User: My target is a bacterial GFA family protein: MAAGRCLCGGVRYEIAGELAQPIACHCSQCARTSGNFAAMAACKSEDLRLSAAETLRWYQSSENAQRGFCSRCGGNLFWKTVPGVETYVTVGTLDRPTGLRLSEHIYVGSKSDFYDLTDGLPQKHEW

My starting binder is a nanobody: EVQLVESGGGLVQPGGSLRLSCAASGFLYVIIGDSWVRQAPGKGLEWIGRINFIGEKKYNPSLKSLVTISRDNSKNTLYLQMNSLRAEDTATYYCARKVAIFPFGNRPRSGRSLYWGQGTTVTVSS

Computed backbone of the complex, before any changes:
């Protein structure tokens, strides 16, 4: 059972199921919310349990998508569509060791100019 | 069960306009892109355009001035507006939806799946 939290602990979660291997998203929204890009892993939303949610806030980042973040420390934890059955967790918020490996890069067409991708993983212009 | 159903086809005069609809239902996966494709009688598939997850549109350059794709997420419906129609635009028009697939337990990597509608026929004729 994987578990994670934001920096300050105001948001804590457990995942009672599988996590997909992470994808790195280089789109402009991920850049602005995560500072560079977002590495995120999907789980079934029904498997995600919040053990602390005191500081959890949701931002409607598009018509059908919401981003969960901690209002106290600013940590970005979650992305999901509404409606939807899957939630993506920011893998940096998971307790280590995660047992996960980055599997691909998406939205490399809008990637920021200040870094290169050199890991040999598949790169998609969009998703 | 997931479903895409096109509608709005029919007979239209040259120079006319038509709006096709694609009603989606049963999709609970992340929708990463929606597209329109057409097939004229006896011809192969011709890509018209798509709208991606973040709303960016891209069109076949040869059709760019004639078509507009839009999406109404509240109605779960994709649209194709076609203007200044010509006889060569006679075709069956299909919508397609690309989703992110996470096959927990038996697929270790994220995948993609493409779903198709049954098509709606447009005939441009006097």
């Amino acid at each position: 059972m994987a578990a994670g939290r934001c920096l300050c602990g105001g948001v804590r979660y457990e995942i009672a199921g599988e996590l997909a291997q992470p994808i790195a998203c280089h789109c402009s929204q991920c850049a602005r919310t995560s500072g560079n890009f977002a590495a995120m892993a999907a789980c079934k939303s029904e498997d995600l349990r919040l053990s602390a949610a005191e500081t959890l806030r949701w931002y409607q980042s598009s018509e059908n998508a919401q981003r969960g973040f901690c209002s106290r420390c600013g940590g970005n934890l979650f992305w999901k569509t509404v409606p939807g059955v899957e939630t993506y967790v920011t893998v940096g918020t998971l307790d280590r060791p995660t047992g996960l490996r980055l599997s691909e890069h998406i939205y490399v067409g809008s990637k920021s100019d200040f870094y290169d991708l050199t890991d040999g993983l598949p790169q998609k212009h969009e998703w | 069960e997931v479903q895409l159903v096109e509608s709005g086809g029919g007979l239209v005069q040259p120079g006319g306009s038509l709006r096709l609809s694609c009603a989606a239902s049963g999709f609970l996966y992340v929708i990463i892109g929606d597209s329109w494709v057409r097939q004229a009688p006896g011809k192969g598939l011709e890509w018209i355009g798509r709208i991606n997850f973040i709303g960016e549109k891209k069109y076949n350059p040869s059709l760019k001035s004639l078509v507009t794709i839009s999406r109404d997420n509240s109605k779960n419906t994709l649209y194709l507006q076609m203007n200044s129609l010509r006889a060569e635009d006679t075709a069956t028009y299909y919508c397609a939806r690309k989703v992110a697939i996470f096959p927990f337990g038996n697929r270790p990597r994220s995948g993609r799946s493409l779903y198709w509608g049954q098509g709606t026929t447009v005939t441009v004729s006097s």

Where do they meet?

Reply: The structures and the effects of each sequence change are inferred from computer predictions, not measured. The nanobody covers target strand residues including W79, T81 and E86, along with loop residues including E18, E104, E126 and W127. The site mixes aromatic surfaces with acidic side chains, and all three binding loops, CDR1 to CDR3, reach it. Numbering is sequential along each chain, with no antibody scheme.

User: Assume L28T is introduced. Is binding predicted to drop?

Reply: No, it's predicted to stay about level. Binder L28, in CDR1, rests against target V85, and their backbones share a hydrogen bond. Threonine keeps the packing without the bond, which suggests that this bond matters little. The starting design remains the parent sequence, the best so far and the basis for the next variant.

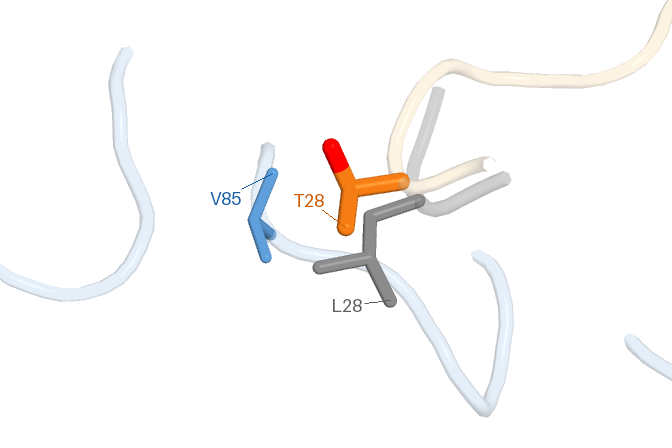
L28T beside target V85, with the old side chain gray, the new one orange and the target blue. Here and below, any dashes link polar atoms that lie close in one sampled model; the text goes by what most predictions agree on, which may be fewer bonds.

User: Does S110L with R112K weaken the interaction?

Reply: Yes, the pair is predicted to weaken it. In the binder's CDR3, R112 forms a salt bridge with target E104 and lies against K124 and W127, while binder S110 only grazes the surface. The variant has no reliable modelled placement. Lysine may not reproduce arginine's contacts, or leucine may crowd the interface, but the effects can't be separated. Neither mutation is kept.

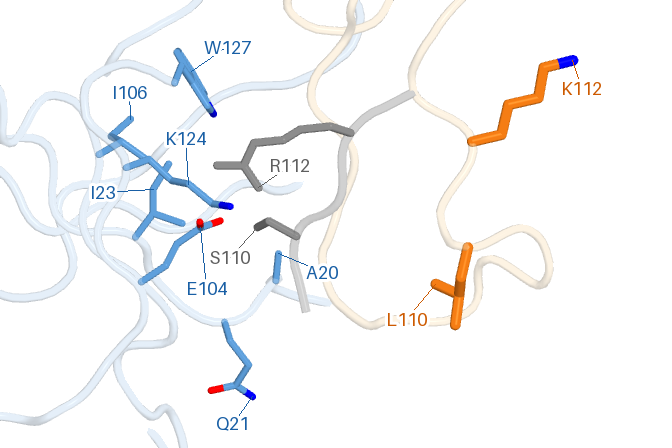
S110L and R112K laid onto the parent's pose, near target I23, E104, K124 and W127.

User: Should the variant with N52H and I54G bind worse than the parent sequence?

Reply: Yes, it is expected to bind worse. Binder N52, in CDR2, hydrogen-bonds to target E126. Histidine keeps that bond and adds packing with target Y107 and E126, while binder position 54 has no steady contact before or after. The contacts don't explain the loss, though glycine might loosen the loop. The parent sequence stays.

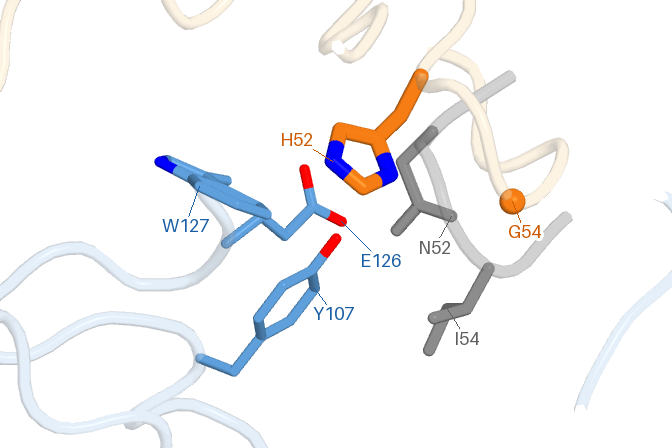
N52H and I54G with target Y107, E126 and W127.

User: Tell me whether the A100E variant gains or loses affinity.

Reply: It loses a great deal of predicted affinity. Binder A100, in CDR3, sets its methyl group against target W127, and with glutamate there the complex becomes uncertain. A longer, charged side chain probably fits poorly so close to the tryptophan ring. Alanine stays.

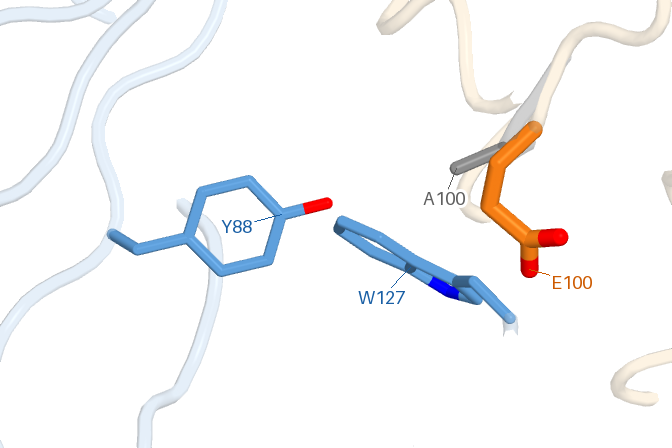
A100E with target Y88 and W127.

User: Assume F102T is introduced. Is binding predicted to drop?

Reply: No, it's predicted to rise. Binder F102, in CDR3, lies against target A20, A42 and E86. Threonine trades that packing for a hydrogen bond to E86, and binder S110 gains one to target E104. A small hydroxyl-bearing side chain seems to suit the E86 carboxylate better than a nonpolar ring does. F102T joins the parent sequence.

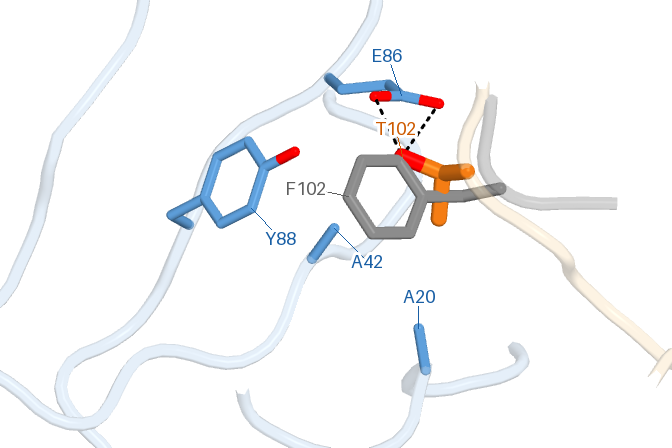
F102T with target A20, A42, E86 and Y88.

User: Does V30K weaken the interaction?

Reply: Yes, the modelled interaction weakens sharply. Binder V30, in CDR1, nestles among target W79, T81 and W127. The lysine variant finds no dependable docking position, plausibly because burying a charge between two tryptophans costs too much contact with water. It is dropped.

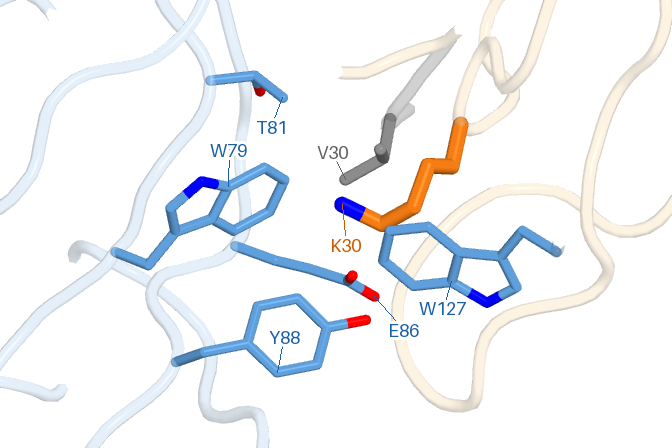
V30K with target W79, T81, E86, Y88 and W127.

User: Should L28I with T102D bind worse than the parent sequence?

Reply: Yes, it is predicted to bind far worse. Binder L28 touches target P83 and V85, with a backbone hydrogen bond to V85, and binder T102 bonds to target E86. The variant's arrangement is too uncertain to assign contacts. Aspartate would replace a hydrogen-bond donor with a negative charge beside E86, so repulsion is plausible, although L28I may contribute. Neither is kept.

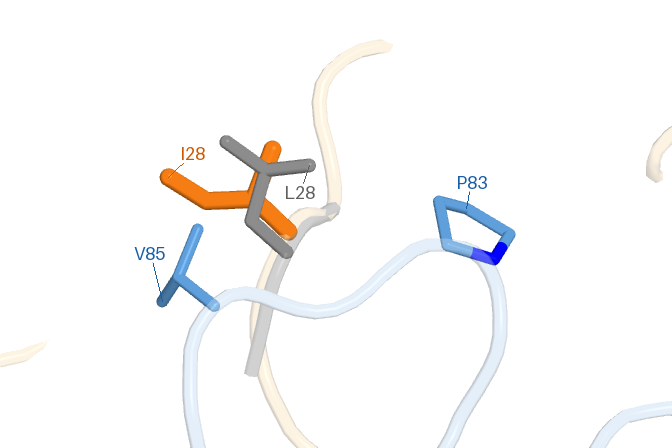
L28I with target P83 and V85.

User: Tell me whether the variant with F53I and F104Y gains or loses affinity.

Reply: It gains predicted affinity. In CDR2, binder F53 contacts target A65, W79 and T81, whereas isoleucine meets an all-aromatic set: W79, Y107 and W127. In CDR3, binder F104 lies across target E18, A20, A42, C43 and K44. Tyrosine sits against E18, C43 and E86, adding hydrogen bonds to E86 and the K44 backbone.

Better nonpolar fit and the added polar bonds could both help, so neither mutation gets sole credit. Both join the parent sequence.

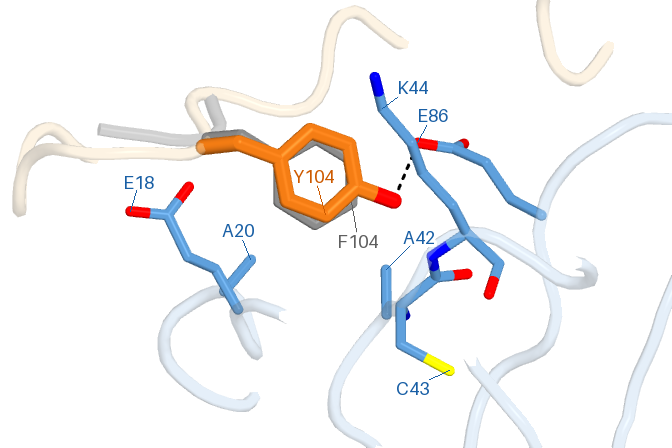
F104Y with target E18, A20, A42, C43, K44 and E86.

User: Assume Y104S and G105A are introduced. Is binding predicted to drop?

Reply: Yes, it's predicted to drop. Serine loses the tyrosine's packing and both hydrogen bonds, and alanine loses the bond from binder G105's backbone to target E18. Both new residues merely brush E18. Binder T102 gains packing against target E86, apparently too little to compensate. The parent sequence is unchanged.

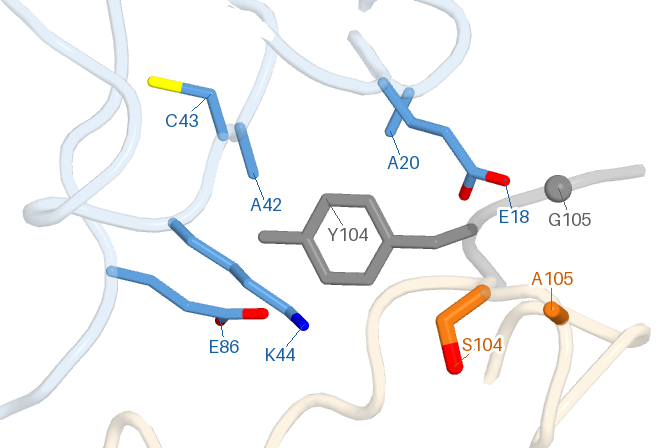
Y104S and G105A with target E18, C43, K44 and E86.

User: Does I32L with Y104R weaken the interaction?

Reply: Yes, the predicted interaction is much weaker. In CDR1, binder I32 touches target W127, as does leucine. Arginine at binder position 104 loses the tyrosine's hydrogen bonds and lies against target K44, bringing two positive charges together. That looks like the likelier cause, though I32L isn't tested alone. Both are discarded.

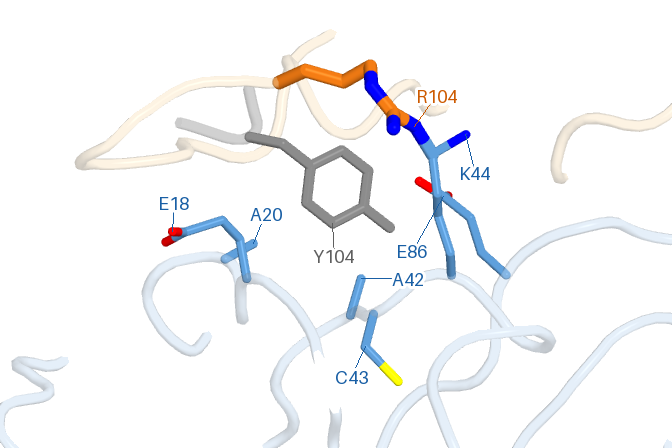
Y104R with target E18, C43, K44 and E86.

User: Should the Y104A variant bind worse than the parent sequence?

Reply: Yes, it is expected to bind far worse. Alanine makes no steady target contact, whereas tyrosine reaches target E18, C43, K44 and E86. This single mutation isolates the position and suggests that the ring and its hydroxyl together provide an important anchor. Tyrosine stays.

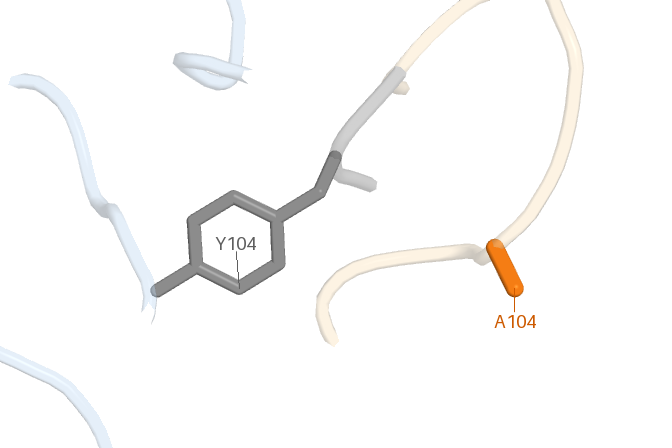
Y104A with the old binder laid onto the new pose, and no target residue close enough to draw.

User: Tell me whether the V30P variant gains or loses affinity.

Reply: It loses predicted affinity. In the current parent sequence, binder V30 touches target W79 and W127. Proline keeps both and adds T81 and Y88. Nearby, binder L28 gains a backbone hydrogen bond with target V85, and binder Y29 gains contact with target E86.

The losses fall in CDR3: binder Y104 gives up its bond to the target's K44 backbone, and binder R112 loses its salt bridge to target E104 and its packing on W127. Proline's rigid ring may shift how the nanobody sits, helping one loop at another's expense. Valine stays.

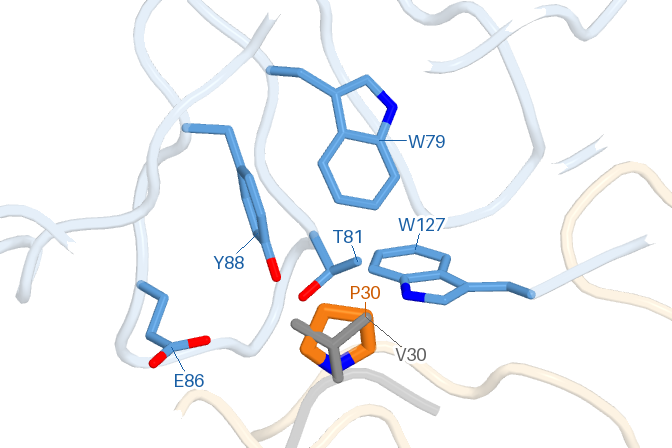
V30P with target W79, T81, E86, Y88 and W127.

User: Assume I32D and Y104R are introduced. Is binding predicted to drop?

Reply: Yes, it's predicted to drop steeply, and no trustworthy bound arrangement emerges. Aspartate would put a charge where binder I32 offers hydrocarbon to target W127, while arginine again removes the tyrosine that bonds to target K44 and E86. Either could hurt, and neither is carried forward.

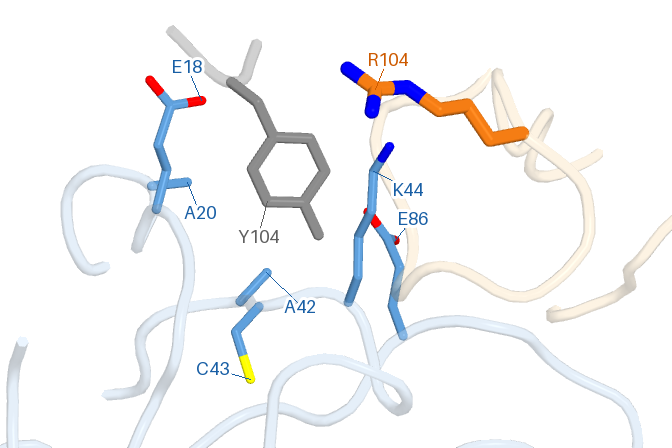
Y104R laid onto the parent's pose, near target E18, C43, K44 and E86.

User: Does I54L with L114I weaken the interaction?

Reply: No, the modelled interaction tightens. Binder I54, in CDR2, now touches only Q29 in a target helix, whereas leucine also reaches target C27 and Y107. Branching farther from the backbone may let it cover this patch better. Binder position 114, in CDR3, has no steady target contact either way, though an indirect contribution can't be excluded. Both mutations join the parent sequence.

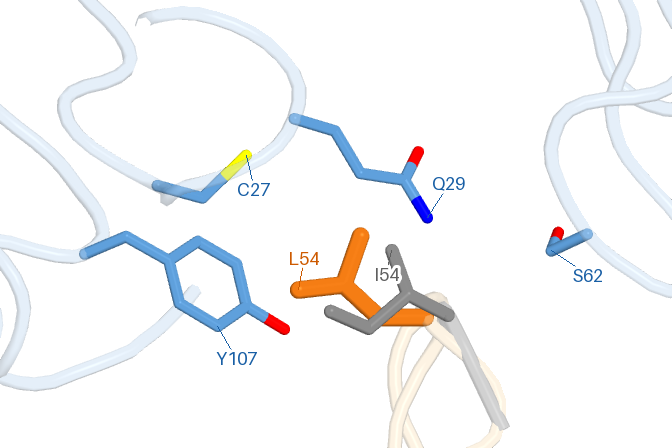
I54L with target C27, Q29, S62 and Y107.

User: Should I32F with L54Y bind worse than the parent sequence?

Reply: Yes, it is predicted to bind far worse. Binder I32 rests on target W127, and binder L54 on target C27, Q29 and Y107. With aromatic rings at both positions, the nanobody can't be placed with confidence. One or both may be too bulky for the available space. The parent sequence stays.

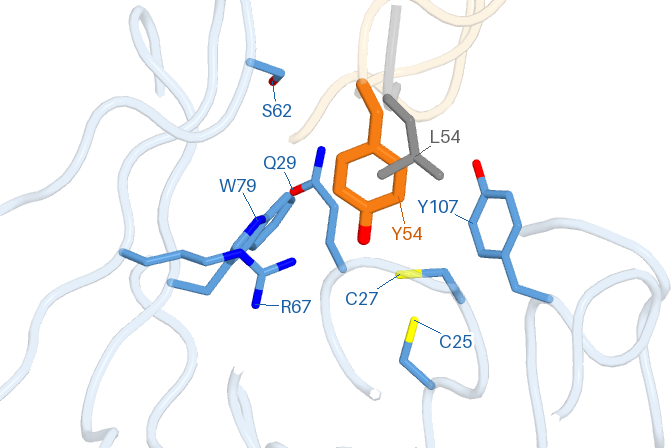
L54Y with target C27, Q29, W79 and Y107.

User: Which design is best overall?

Reply: The best carries F53I, I54L, F102T, F104Y and L114I: EVQLVESGGGLVQPGGSLRLSCAASGFLYVIIGDSWVRQAPGKGLEWIGRINILGEKKYNPSLKSLVTISRDNSKNTLYLQMNSLRAEDTATYYCARKVAITPYGNRPRSGRSIYWGQGTTVTVSS

It is predicted to bind far better than the starting design, with a confidently modelled interface.

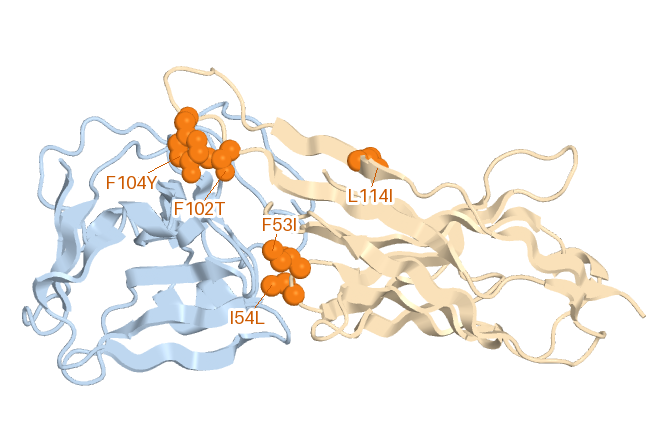
The whole final complex, with the target pale blue, the binder pale orange and side chains that differ from the start as orange spheres.

User: What does this target want from a binder?

Reply: The predictions favor compact, nonpolar side chains around target W79, Y107 and W127, supplied by binder V30, I32, I53, L54 and A100. They also favor polar partners for the target's glutamates: binder T102 and Y104 for E86, binder S110 and R112 for E104, and binder R50 and N52 for E126, though several of these are never varied alone. Binder position 104 does best with an aromatic ring that can also hydrogen-bond.

They disfavor lysine or proline at binder position 30, glutamate at 100 and alanine at 104. With less certainty, because the mutations come in pairs, they also argue against aspartate at 32 or 102, serine or arginine at 104, and aromatic bulk at 32 or 54.